Q: An arginine sits on a loop at the target site, near a stretch of leucine, methionine and isoleucine side chains. What is this protein, and what binder starts out against it?

A: The target is an Immunity MXAN-0049 protein domain-containing protein from Oleiphilus messinensis, possibly just one domain of it. The partner is a 63-residue minibinder. All structures here are computed, and every outcome is a prediction from the modelled interface rather than a measurement.

Q: Take these as the sequences.

Target: MNYYQLSRNHFEDYGVTQNPVLPGHTSFLTGHVIHDTLPVLEFEVNYPDDVPLPHLFGNRVPLISPEMAGVMSSVGIDNFELFPALITNPISGKKWDNYLAFNVVGLVKAADMQRSSFDELMSAGIDNMETPLVAFREVVLIGEKLAGLKMFRMLESPDTLIVNETLVDALSENRPEDGWRVMVTDVDVS

Starting binder: KIISEKLKNKLKEKIDKSKVPESIKKEFKKLLERAKKGEIDEDFAISTFTILTGIELPDEELN

Folding the sequences together gives this model.
Amino acid sequence: MNYYQLSRNHFEDYGVTQNPVLPGHTSFLTGHVIHDTLPVLEFEVNYPDDVPLPHLFGNRVPLISPEMAGVMSSVGIDNFELFPALITNPISGKKWDNYLAFNVVGLVKAADMQRSSFDELMSAGIDNMETPLVAFREVVLIGEKLAGLKMFRMLESPDTLIVNETLVDALSENRPEDGWRVMVTDVDVS
Amino acid sequence: KIISEKLKNKLKEKIDKSKVPESIKKEFKKLLERAKKGEIDEDFAISTFTILTGIELPDEELN
């Protein structure tokens, strides 16, 4: 089973310029189920009107298209939640009301820290932290940790979204005419 | 991007008022100083705050 990092297109000059205001202790990075009813989440972007949005993008609150979320569901992925979003380019006034904020539930401890390259953000062992918190330059996964998983965020780096070949193949088979406009990066498994 | 002195001080204030353990507050403040030196990108400092506290700061507070 092959594994990949799924990420926004880092080569584009555009993105989210204003994230929504979230109530209380709501986060899209911690792997927790969001039980509260959220308002429609409002984002601002700087995409020109003639540049299509990526199907997965954003930063602190990830955004996904209904088409890509549909492909995830079609292959039996169910460990995520979707919340209505309204995206506006405040200069042109263009709006997109079909995108969704995207919360992946659960964090998985799966990094081979001896073979991965990273910058350490928080040390392991502080207040019973079993792993450091890191920014990966290149992630290597422990194969024994991956059995049966199709999509997950990493405990060592919650910004890192890992997917298996089942999803990647389905994305390829269902590729929209203009592409998904995302990055799919091979990940080594030890 | 190098974190500004203003944002560093804002995040320091917010972590001090948070419910995280004092050992975590201390290590996060060290991370903020590394970010001010340009060793850690500002975005990682912000995302670390959210991971530790569960709080997503609005963009108005990140200016």

How do they meet?

A: The binder's second and third helices cover target Leu121, Met122 and Ile126, while its C-terminal loop reaches target Asn19 and that arginine, Arg60. Each mutant alters the working design, meaning the best binder so far.

Q: What do p.Ser47Lys, p.Glu56Tyr and p.Glu60Lys do together?

A: Predicted affinity rises sharply, and this becomes the working design. In the third helix, binder Ser47 only grazes the target, whereas lysine reaches far enough to form a salt bridge with target Asp159, hydrogen-bond to Asn59 and pack against Leu29 and Arg60. In the loop, binder Tyr56 gives up glutamate's salt bridge to target Arg60, but packs against Leu22 and Val61 and hydrogen-bonds to the backbones of Pro20 and Gly24. Binder Lys60 makes no lasting contact. No mutation can take sole credit.

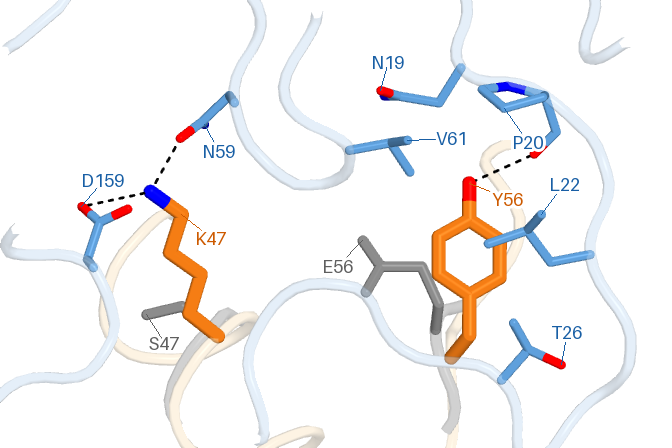
The p.Glu56Tyr and p.Ser47Lys mutations, with old side chains in gray, new ones in orange and target residues, including Pro20, Leu22 and Asp159, in blue. Dashes in these pictures mark polar contacts in a single prediction; the text follows the consensus of the predictions, so the two can differ.

Q: What about p.Thr48Met, in the third helix?

A: Predicted affinity falls steeply. Binder Thr48 rests against target Met122, while methionine contacts Leu121 and Leu133 instead. Binder Ile51 loses target Leu133, and binder Asp59 loses a hydrogen bond to target Asn19. The longer side chain probably competes for space already in use.

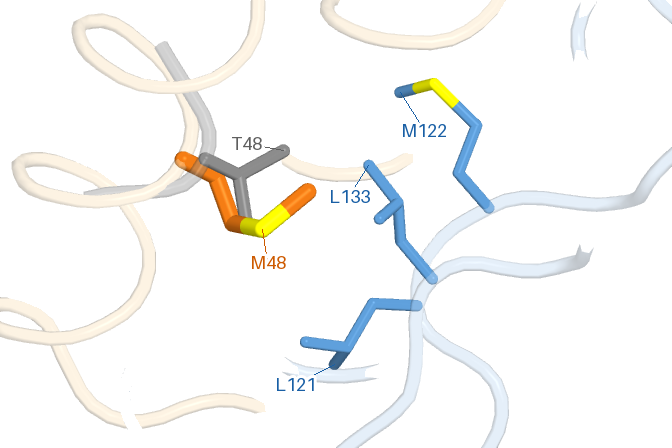
The p.Thr48Met mutation beside target Leu121, Met122 and Leu133.

Q: And p.Leu57Arg, in the C-terminal loop?

A: Predicted affinity is much lower, with no reliable placement of the binder. Binder Leu57 hydrogen-bonds through its backbone to target Arg60. Another positive charge nearby may be unwelcome, but that remains a guess.

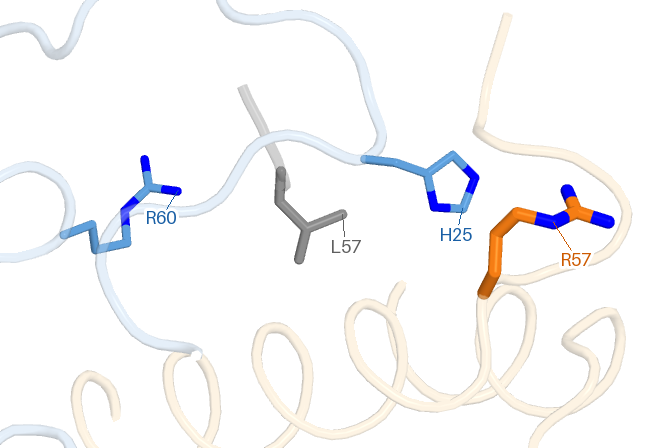
The p.Leu57Arg mutation overlaid on the earlier pose, with target His25 and Arg60.

Q: How does p.Glu42Lys fare?

A: Predicted affinity increases, and the mutation joins the working design. Neither side chain at this third-helix position makes steady contact, so the cause is unclear. Elsewhere, binder Ile51 gains packing with target Leu29, and binder Tyr56 and Leu62 with target Arg60, while contacts with target Asn59 disappear. The charge reversal may suit a target that is acidic overall.

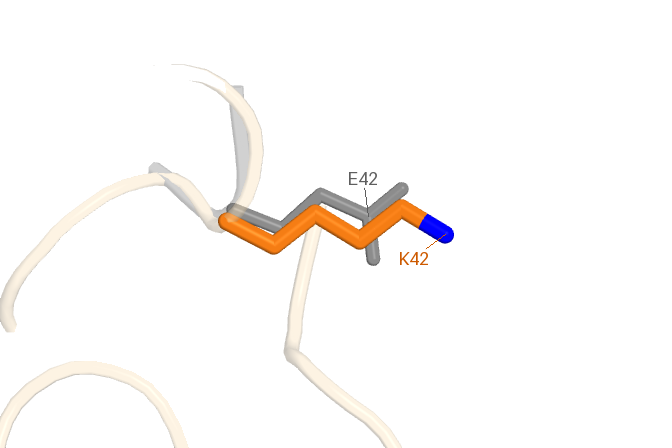
The p.Glu42Lys mutation, with no target residue close enough to draw.

Q: What comes of combining p.Lys47Leu, p.Leu57Gln and p.Pro58Gln?

A: A large fall in predicted affinity, and no dependable pose. Leucine cannot replace binder Lys47's salt bridge to target Asp159. The glutamines replace a leucine and a rigid proline beside target Arg60, perhaps loosening the binder's loop. Their separate effects cannot be untangled.

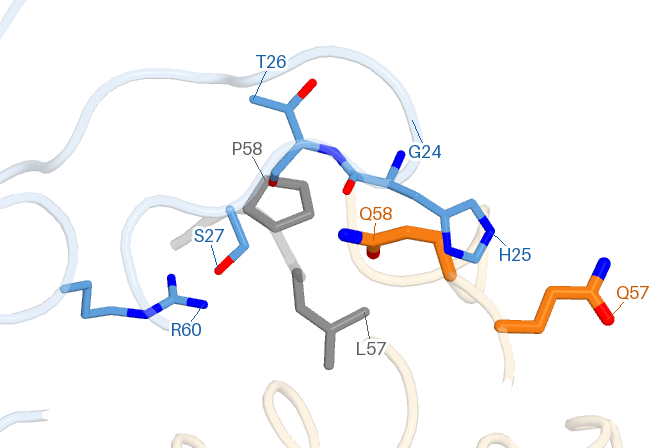
The p.Pro58Gln and p.Leu57Gln mutations overlaid on the earlier pose, near target His25, Ser27 and Arg60.

Q: What happens with p.Ile55Thr, also in that loop?

A: Predicted affinity is about the same, so the working design stands. Binder Ile55 leans on target His25, and the smaller threonine loses that contact, which suggests it contributes little.

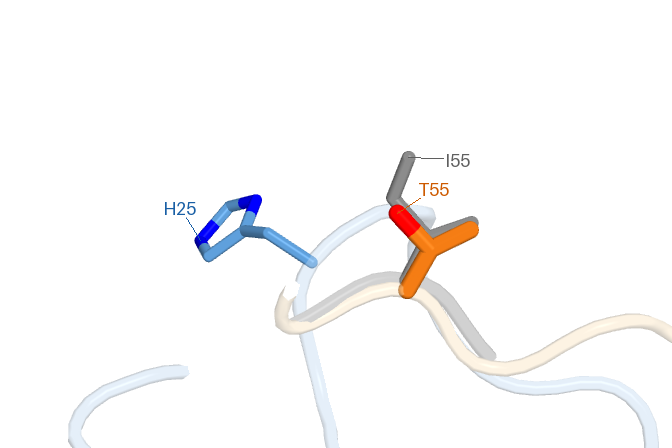
The p.Ile55Thr mutation near target His25.

Q: And p.Ile55Phe?

A: Again, predicted affinity hardly moves, and isoleucine stays. The ring packs against target His25 as isoleucine does. This position appears to tolerate both small polar and large hydrophobic side chains.

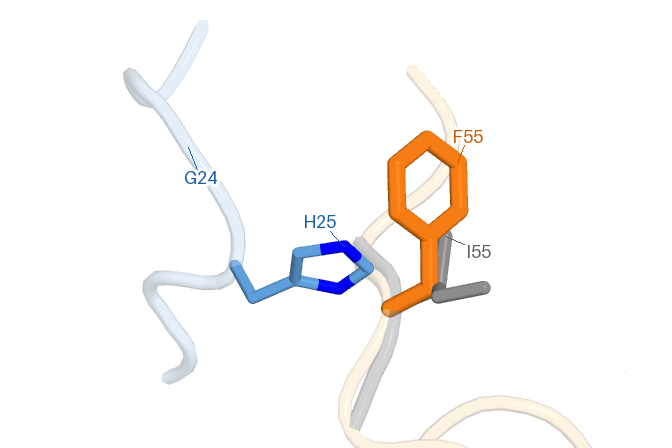
The p.Ile55Phe mutation with target Gly24 and His25.

Q: What about p.Glu27Tyr, p.Thr50Lys and p.Leu62Phe together?

A: Predicted affinity decreases greatly, and the complex has no trustworthy pose. In the second helix, binder Glu27 normally lies against target Met122 and Ile126 and hydrogen-bonds to Ser123. Binder Thr50, in the third helix, skims target Ser27 and Thr30, and binder Leu62, in the loop, packs against target Arg60. All the replacements are larger, so crowding is plausible, but the culprit is unknown.

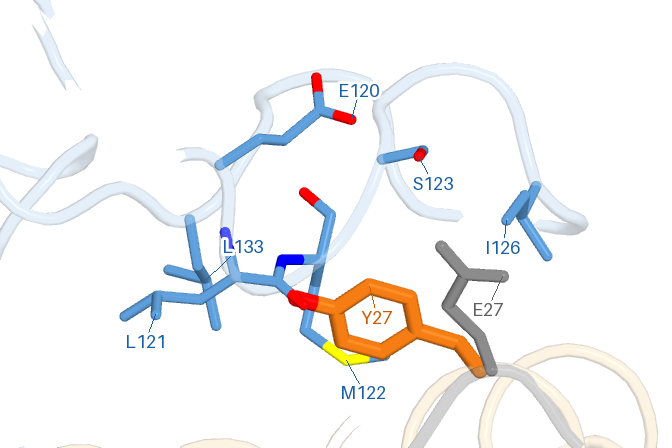
The p.Glu27Tyr mutation overlaid on the earlier pose, with target Met122, Ser123 and Ile126.

Q: What does p.Phe44Asp do in the third helix?

A: Predicted affinity is higher, and the working design takes the aspartate. Binder Phe44 packs against target Leu121 and Ala135. Aspartate keeps only Leu121, but binder Thr50 now meets target Leu29. Removing the ring may let the helix settle better, though the contacts show no specific role for the charge.

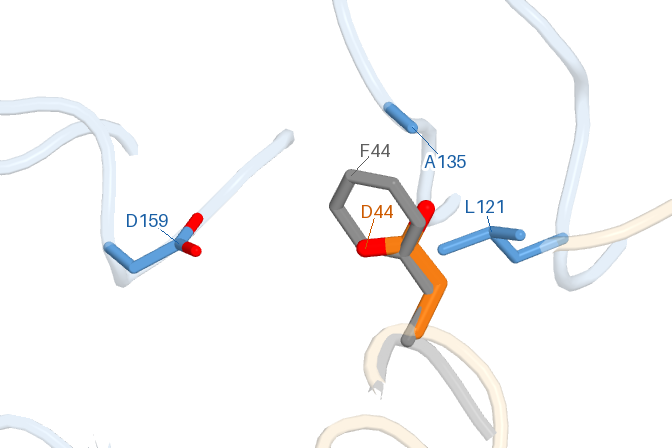
The p.Phe44Asp mutation with target Leu121, Ala135 and Asp159.

Q: And p.Gly54Ala, just beyond that helix?

A: Predicted affinity falls a long way. Binder Gly54 only brushes the target. Alanine packs against target Leu29 and makes a backbone hydrogen bond to Ser27, but the binder shifts. Its Lys47 and Thr50 lose target Leu29, and its Glu27 loses the bond to target Ser123. Even a methyl group may be too bulky, or the loop may need glycine's backbone freedom.

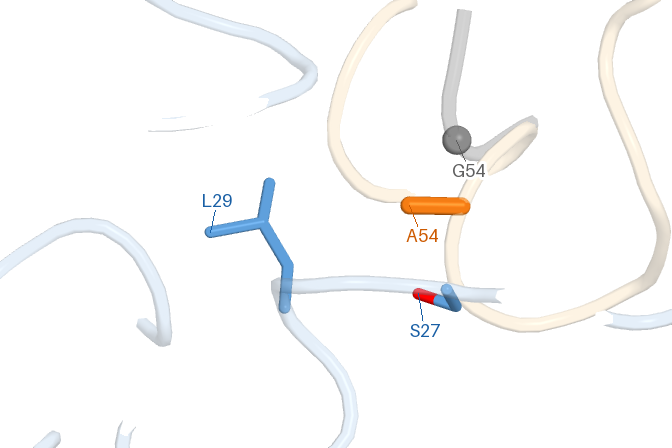
The p.Gly54Ala mutation near target Ser27 and Leu29, with the old binder overlaid on the new pose.

Q: How about p.Pro58Ala alone?

A: Predicted affinity is far lower. Binder Pro58 makes only glancing contact with target Arg60, while alanine packs against His32. Binder Leu62 loses target Arg60, and binder Thr50 loses target Leu29. Proline probably matters by restraining the loop's shape.

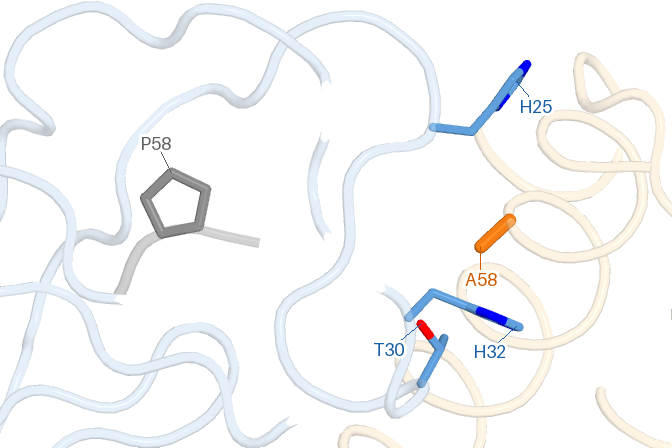
The p.Pro58Ala mutation near target His25, Thr30 and His32, with the old binder overlaid on the new pose.

Q: What follows from p.Asp59Val?

A: Predicted affinity decreases sharply. Binder Asp59 hydrogen-bonds to target Asn19, including its backbone, and forms a salt bridge with Arg60. Valine's side chain can do neither and finds no stable contact. The pose shifts, and contacts with target His25, Leu29 and Ser123 are lost, suggesting that the aspartate anchors more than its own loop.

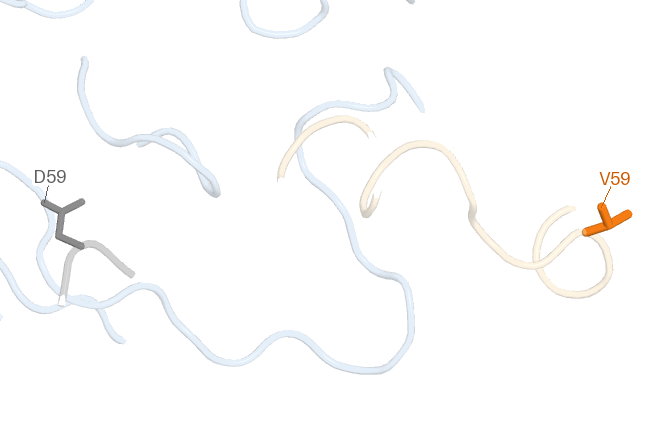
The p.Asp59Val mutation, with the old binder overlaid on the new pose and no target residue close enough to draw.

Q: And p.Leu62Asp, near the C-terminus?

A: The result is much lower predicted affinity. Binder Leu62 packs against target Arg60, and aspartate trades that for a salt bridge, while binder Thr50 loses target Leu29. With binder Asp59 already pairing with the arginine, another acid may be worth less than nonpolar cover.

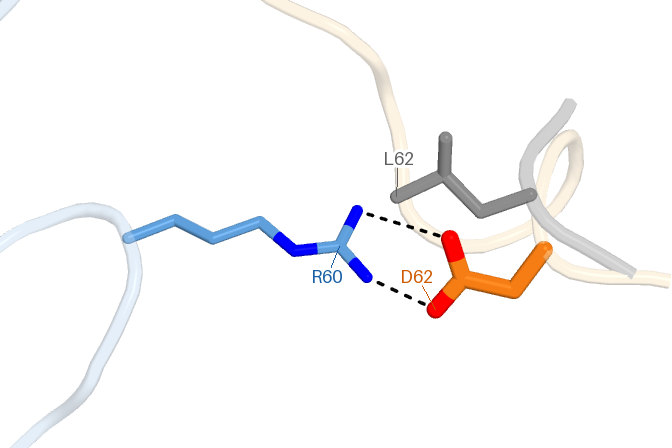
The p.Leu62Asp mutation beside target Arg60.

Q: What about p.Ile51Leu, in the third helix?

A: Predicted affinity is essentially unchanged, and the working design keeps isoleucine. Both side chains pack against target Leu29, Leu133 and Pro158, and leucine also touches Thr30. This hydrophobic patch seems to accept either shape.

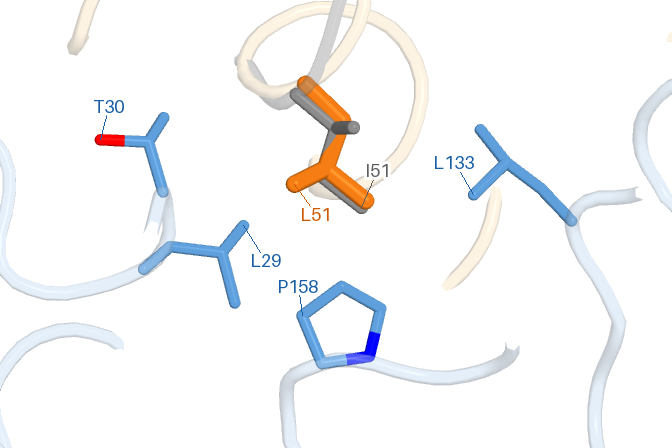
The p.Ile51Leu mutation among target Leu29, Thr30, Leu133 and Pro158.

Q: What does the reversion p.Tyr56Glu do?

A: It leaves predicted affinity about level, so tyrosine remains. Glutamate loses target Val61 and the bond to Pro20, but keeps Leu22, restores the Arg60 salt bridge and hydrogen-bonds to Ser27. The exchange looks even, hinting that the first mutant's gain owes more to its lysines, most plausibly binder Lys47.

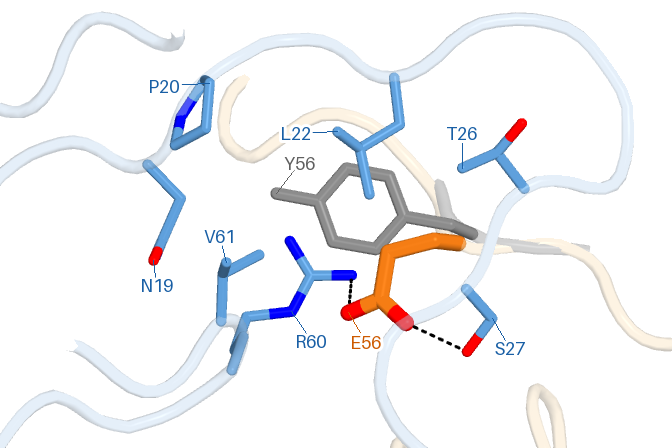
The p.Tyr56Glu mutation with target Pro20, Leu22, Ser27, Arg60 and Val61.

Q: And p.Asp44Trp?

A: Predicted affinity falls, so aspartate stays. Tryptophan keeps target Leu121 and adds Ala135 and Asp159, but binder Thr50 and Ile51 both lose target Leu29. As with phenylalanine, a bulky ring here may hinder the helix's fit farther along.

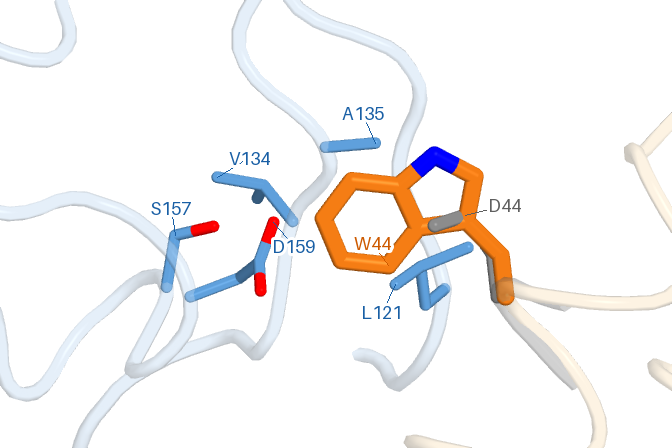
The p.Asp44Trp mutation with target Leu121, Ala135 and Asp159.

Q: Which design is best overall?

A: The one carrying p.Glu42Lys, p.Phe44Asp, p.Ser47Lys, p.Glu56Tyr and p.Glu60Lys. Its predicted affinity is far higher than at the start, and its interface is modelled with confidence.

Final binder: KIISEKLKNKLKEKIDKSKVPESIKKEFKKLLERAKKGEIDKDDAIKTFTILTGIYLPDKELN

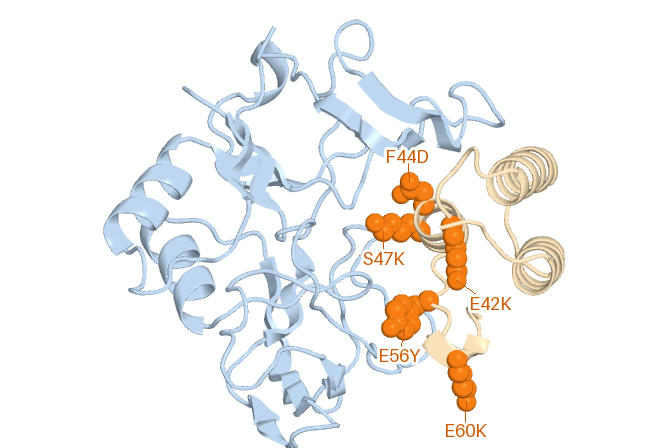
The whole final complex, with the target pale blue, the binder pale orange and side chains that differ from the start as orange spheres.

Q: What does this target want from a binder?

A: The predictions favor hydrophobic cover for target Leu121, Met122, Ile126, Leu29 and Leu133, supplied by binder Ile24, Leu31, Ile40, Leu52 and isoleucine or leucine at 51. They favor compact side chains at binder positions 44 and 48, a lysine at 47 facing target Asp159, and another at 42, away from direct contact. In the binder's loop, they favor Asp59 linking target Asn19 and Arg60, supported by Gly54, Leu57, Pro58 and Leu62, while positions 55 and 56 allow some variety. The changes to avoid are added bulk at binder positions 44, 48 and 54, arginine at 57, aspartate at 62, and removal of the loop's proline or anchoring aspartate.